A protein surface that mixes carboxylates with exposed aromatic rings sets a binder two tasks: it must cover the greasy side chains, and it must do so without stranding the charges beside them. The site considered here belongs to a CDI immunity protein domain-containing protein from Bacillaceae, and the binder is a 121-residue nanobody.

Target sequence: MLQIDSKEEIKEFMETFFGNMGVNKFIRVLNEFKNRTGFGMENIHILFYNDFEEWDEFRCKENEVSLIMEYPAVAEDTIGYTDFLQLYIFLVAKSKNYILKQPELLEEINELLKEVKNAFGLE

Starting nanobody: ELQLVESGGGLVQAGGSLTVSCAASGFTFGNMIMGWSRQAPGKERELVAGINIAGSTYYADTVKGRFTISRDNAKNTLYLQMNSLKPEDTAMYYCARDFNKGGGGGKFYYWGQGTQVTVSG

Predicted structure:
Amino acid sequence: MLQIDSKEEIKEFMETFFGNMGVNKFIRVLNEFKNRTGFGMENIHILFYNDFEEWDEFRCKENEVSLIMEYPAVAEDTIGYTDFLQLYIFLVAKSKNYILKQPELLEEINELLKEVKNAFGLE
Amino acid sequence: ELQLVESGGGLVQAGGSLTVSCAASGFTFGNMIMGWSRQAPGKERELVAGINIAGSTYYADTVKGRFTISRDNAKNTLYLQMNSLKPEDTAMYYCARDFNKGGGGGKFYYWGQGTQVTVSG
């Protein structure tokens, strides 16, 4: 696997993962992340520590997530890692776009973000 | 299109041997941790063997010493050699690959239709 580790590469991953994601799927993502459970679309995944077997070479640390893109979405399979704070910052930024388009979702999305923040151990 | 196709199952007498195989396509086989699960009637699925990309192996205690997992990355094929078979090994055997697709209890995803192994005696 190609490893990604720059801030630019991680940002590009997040834009791909959340790009074209409808609000219903975003809400499903928040519901999984508040339980530290990963989410995947066919060739792109965000996975938590407990999504991996103990012998998995790609297993992230308990306080981070693995960022995975697979052929044929990319020419060569890629993996990166980021911490919970960086992931949470992306979640907040993406949520603003959904709330702007559908203000009636403000309370639901903000409650889910609070639950995710708590699950990630962030203040 | 992602596919996993198991074959090689059958009827075998207790103490006998059998090899099942899995043909994989639609993904980069050499980049995936692969495994064999089994499910007997009325029982939960059990991961019986796993192999990582470096070739390190995992076995459930119930099969350790009797089963051997291996892979041929050039042929995109996963194998399970089963020796000293017992009636308790009777189950549908499924090929699985790594990466969880959004939670749940299982750590492997994408298994095919399975291949039946029946141990008599």

Nothing here is measured in a lab: every structure and every outcome comes from a computed prediction. Residues are numbered sequentially along each chain, with no antibody scheme.

At the start, the nanobody's CDR1 and CDR2 lie against the target's loop from W55 to F58, and CDR1 also reaches target E70 and D77. In CDR3, F99 sits among hydrophobic target residues and R97 forms a salt bridge with target E70. All edits are made to the working design, meaning the best nanobody so far, and are judged against it.

The first design changes N to D at position 52, in CDR2, and predicted binding worsens. The asparagine rests against target E57, whereas the aspartate variant cannot be placed reliably. Repulsion between neighboring carboxylates is a plausible cause, and the edit is dropped.

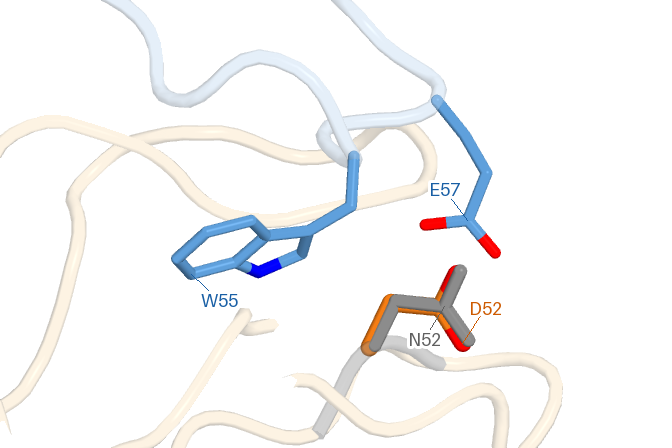
N to D at position 52, overlaid on the earlier pose, with the old side chain gray, the new one orange, and target W55 and E57 blue. The close-ups each come from a single predicted structure, whose polar contacts are dashed; the text goes by what most predictions agree on, which may be fewer bonds.

The model says that M to E at position 32, in CDR1, weakens the interface. Methionine lies against target E70, so glutamate would probably set one acid beside another. No dependable pose emerges, and methionine stays.

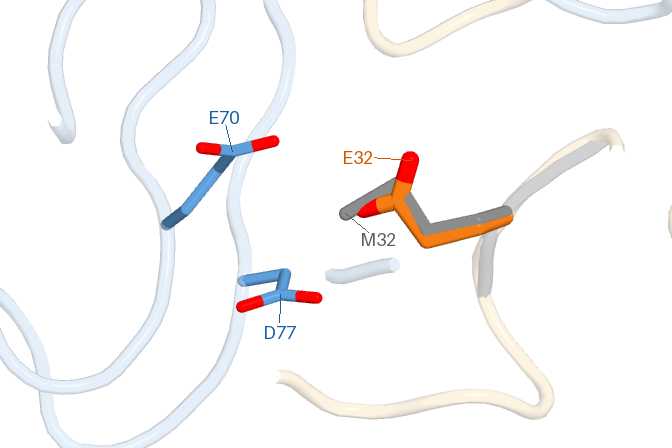
M to E at position 32, overlaid on the earlier pose beside target E70 and D77.

The expected effect of I to V at position 33, in CDR1, is much stronger binding. Valine keeps isoleucine's contacts with target W55 and D56 and adds F58. Binder N31 gains target M1, while binder F99 trades target F52 for H45. Trimming one carbon may let the loop settle closer, and this becomes the working design.

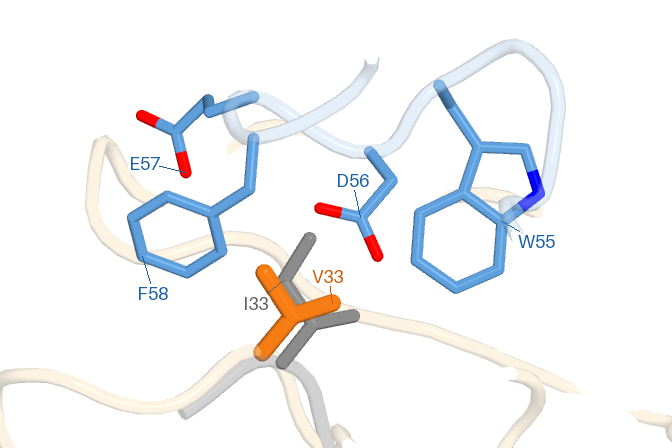
I to V at position 33, with target W55, D56, E57 and F58.

After Y to P at position 58, in CDR2, modelled binding is better than that of the working design. Both rings lie against target W55. Elsewhere, binder Y109 meets target E53 and binder F108 leaves target W55. These small exchanges do not clearly explain the gain. Proline is carried forward.

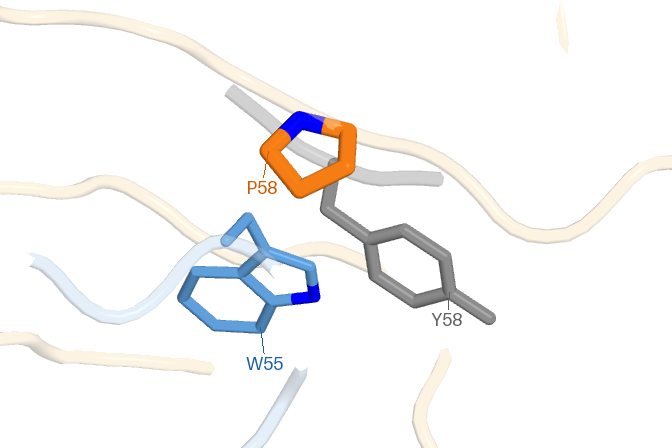
Y to P at position 58, with target W55.

Predicted binding deteriorates after I to S at position 53, in CDR2. Serine keeps the backbone hydrogen bond to target E57 and bonds to it through its hydroxyl too, but gives up isoleucine's packing against target E57 and F58. Hydrogen bonds from binder N52 and A54 also disappear. In this setting the new bond apparently fails to repay the losses, so isoleucine stays.

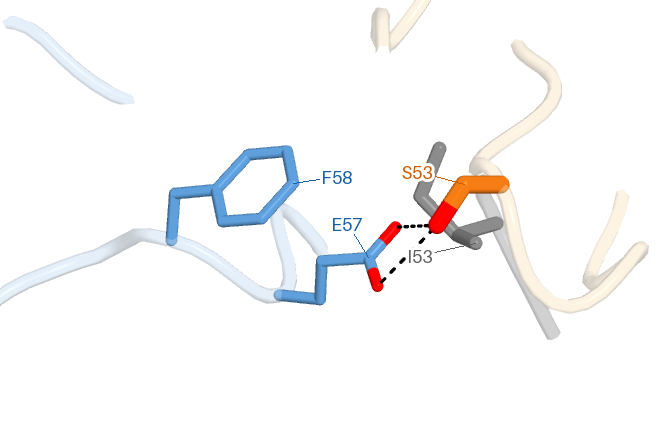
I to S at position 53, with target E57 and F58.

With N to T at position 52, binding appears enhanced in the model. Asparagine's hydrogen bond to the backbone of target W55 gives way to packing against that residue, and contact with target E57 persists. A small, neutral side chain with a methyl group may suit this spot between a ring and an acid. Threonine joins the working design.

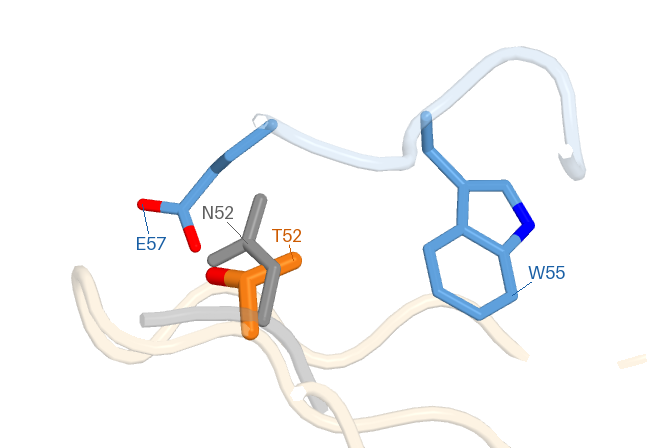
N to T at position 52, with target W55 and E57.

The next design changes P to Y at position 58, and computed binding worsens. Tyrosine still touches target W55 and binder F99 regains target F52, but binder A54 loses its backbone hydrogen bond to target E57. Proline, which may hold this version of CDR2 in a better shape, is retained.

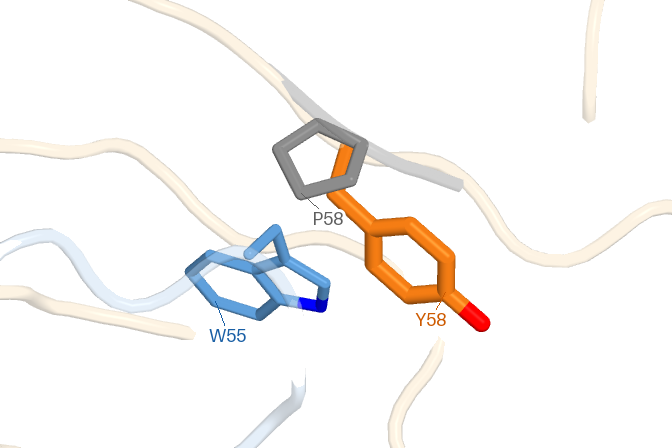
P to Y at position 58, with target W55.

One design combines N to D at position 31 with three CDR3 edits: D to E at position 98, F to L at position 99 and G to I at position 103. The model says they greatly weaken the interface, and it offers no trustworthy pose. Beforehand, binder N31 hydrogen-bonds to target D77, D98 lies near target D56, F99 fills a hydrophobic patch, and G103 bonds backbone to backbone with target G40. Any of the edits could be responsible, and none is kept.

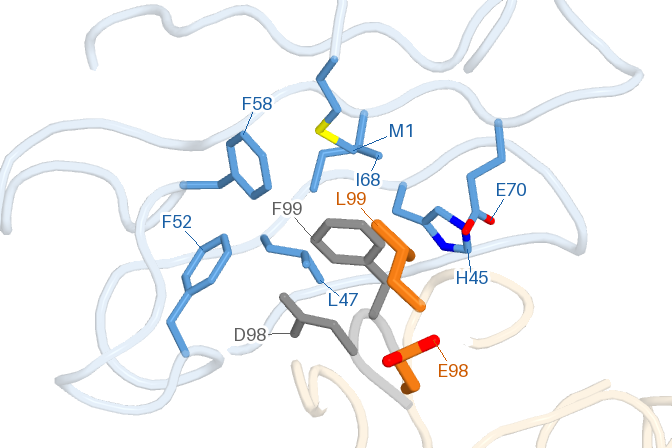
F to L at position 99 and D to E at position 98, with target M1, H45, L47, F52, F58, I68 and E70.

The predicted effect of N to E at position 31, in CDR1, is much weaker binding. Asparagine touches target M1 and hydrogen-bonds to target D77. Glutamate cannot donate such a bond and would bring a like charge, which may be why the variant finds no settled pose. Asparagine stays.

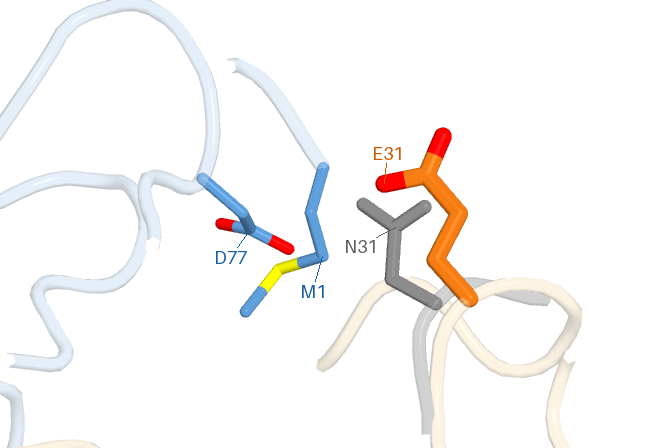
N to E at position 31, overlaid on the earlier pose beside target M1 and D77.

After M to K at position 32, T to N at position 52, G to L at position 104 and K to N at position 107, predicted binding is far worse than that of the working design. The pose shifts. Binder K32 forms a salt bridge with target D77 in place of methionine's contact with E70, and binder N52 recovers its hydrogen bond. L104 only grazes the target, while N107 loses lysine's hold on target D51, F52 and E53. A new salt bridge evidently guarantees nothing, and the set is discarded.

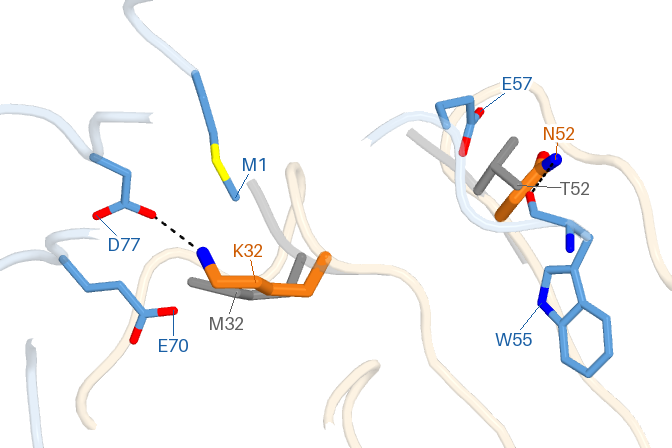
T to N at position 52 and M to K at position 32, with target M1, W55, E57, E70 and D77.

Following F to K at position 27, T to H at position 28, M to R at position 32 and P to T at position 58, computed binding deteriorates sharply. Binder F27 and T28 only brush the target, while M32 and P58 rest on target E70 and W55 respectively. With no reliable new pose the cause is unresolved, but adding positive charge near acids is not enough here. The working design stands.

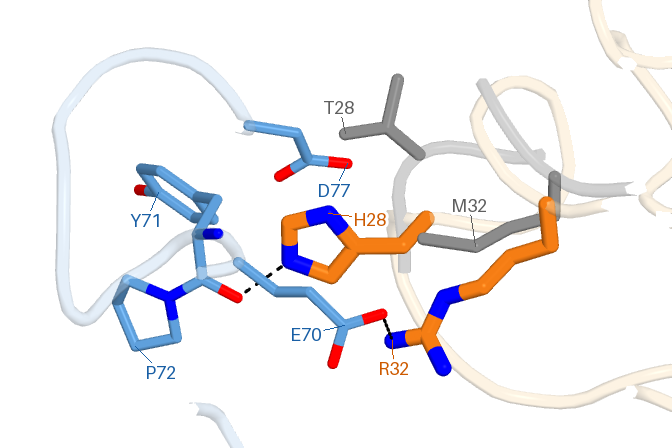
M to R at position 32 and T to H at position 28, with target E70, Y71, P72 and D77.

With G to P at position 105, in CDR3, modelled binding appears greatly diminished. Glycine merely skims target E32, T37 and G38, so contacts do little to explain why the pose becomes uncertain. Proline may restrict the loop in a way this particular design cannot absorb, and it is set aside.

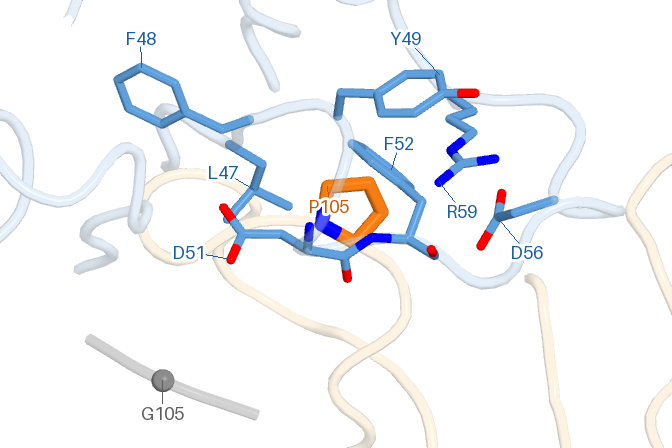
G to P at position 105, overlaid on the earlier pose, with target residues including L47, D51, F52 and D56.

Next comes F to K at position 108, in CDR3, and predicted binding worsens greatly. Phenylalanine lies against target E53 and W55, and the lysine variant has no clear placement. Although lysine could in principle pair with the glutamate, the flat nonpolar ring seems to matter more. Phenylalanine stays.

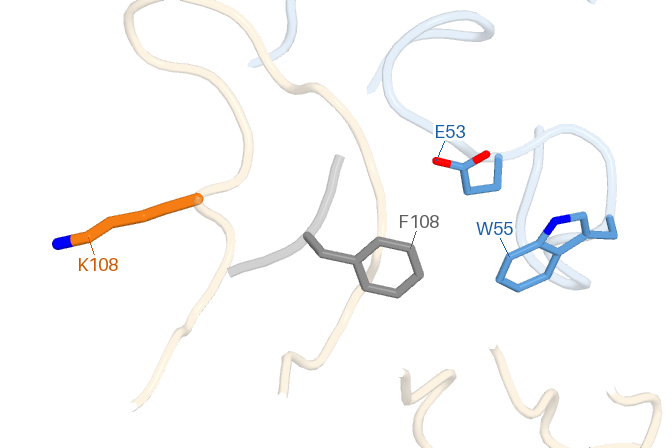
F to K at position 108, overlaid on the earlier pose beside target E53 and W55.

Another design combines I to S at position 53, A to D at position 54, P to Y at position 58 and G to P at position 105. The model says the set strengthens the interface. Binder S53 trades packing on target F58 for a side-chain hydrogen bond to target E57, while D54 loses alanine's backbone bond to that residue. Binder Y58 covers target W55, and P105 makes no lasting contact. Elsewhere, binder M32, V33 and F99 gain target M1, E57 and F52 respectively, and binder T52 leaves E57.

Three of these edits fare worse alone, and the aspartate is never tested separately, so none can take the credit. Together they may seat the loops a little differently. All four enter the working design.

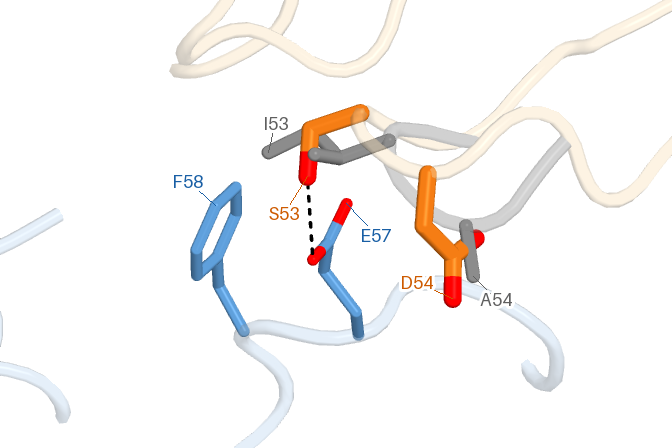
I to S at position 53 and A to D at position 54, with target E57 and F58.

The expected effect of S to K at position 53 is weaker binding. Lysine keeps the backbone bond and lies along target E57 and F58, but loses serine's side-chain hydrogen bond without forming a salt bridge. Binder D54 now sits close to the like charge of target E57, and binder M32 leaves target M1. These costs probably outweigh the added packing, so serine stays.

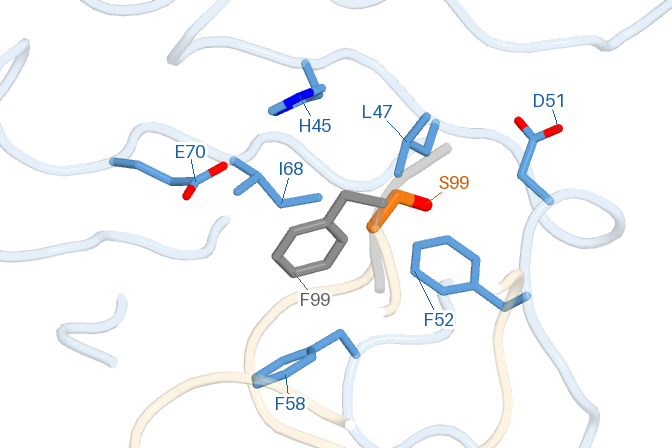
F to S at position 99, overlaid on the earlier pose, with target H45, L47, D51, F52, F58, I68 and E70.



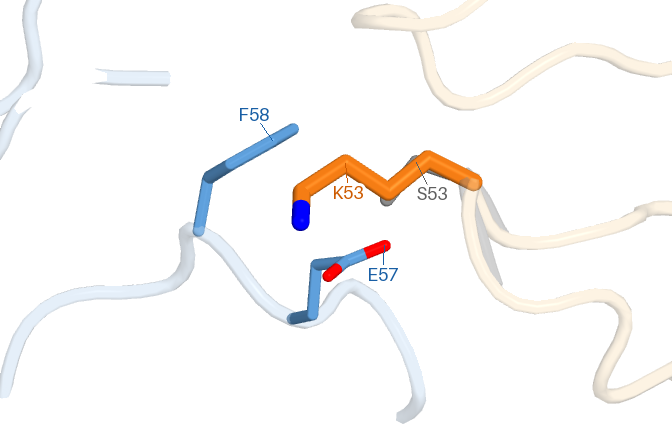
S to K at position 53, with target E57 and F58.

Made on that same working design, just before the lysine edit, F to S at position 99 gives far worse predicted binding. Phenylalanine nestles among target M1, H45, L47, F52, F58 and I68. A small polar serine would presumably leave this largely hydrophobic patch uncovered, and no convincing pose remains. Phenylalanine is retained.

After M to Y at position 32, computed binding deteriorates sharply. Methionine fits against target M1 and E70, whereas the tyrosine variant cannot be positioned with confidence. A bulky, rigid ring may not fit where a flexible, uncharged chain does, and the edit is dropped.

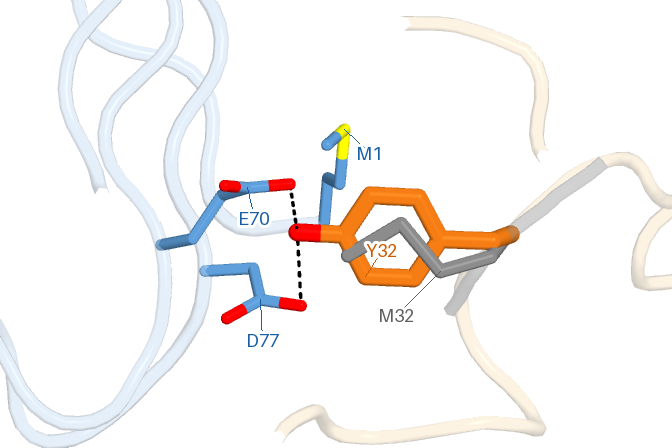
M to Y at position 32, with target M1, E70 and D77.

The best design overall carries I to V at position 33, N to T at position 52, I to S at position 53, A to D at position 54 and G to P at position 105, with position 58 back at its original tyrosine. It is predicted to bind far better than the start, and its interface is modelled with confidence.

Final nanobody: ELQLVESGGGLVQAGGSLTVSCAASGFTFGNMVMGWSRQAPGKERELVAGITSDGSTYYADTVKGRFTISRDNAKNTLYLQMNSLKPEDTAMYYCARDFNKGGGPGKFYYWGQGTQVTVSG

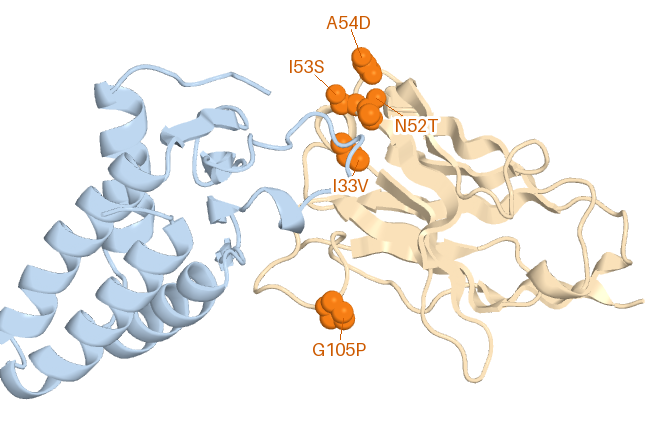
The whole final complex, with the target pale blue, the binder pale orange, and side chains that differ from the start as orange spheres.

Against this target, the predictions favor hydrophobic cover supported by neutral hydrogen-bond donors. On the binder, aromatic F99 covers the patch around target L47 and I68, and aromatic F108 lies against target E53 and W55. Compact V33 fits the target's W55 to F58 loop, flexible M32 meets target M1 and E70, and threonine is the preferred residue of those tried at position 52. Binder N31 and T28 hydrogen-bond to target D77 and S53 to target E57, while R97 pairs with target E70 and K107 lies along target D51 to E53.

The predictions disfavor acids at binder positions 31, 32 and 52, tyrosine at 32, and polar replacements for the rings at 99 and 108. No design that adds a lysine or arginine improves, despite the acidic surface. Preferences at positions 53, 58 and 105 depend on the surrounding edits, so those positions are best judged in combination.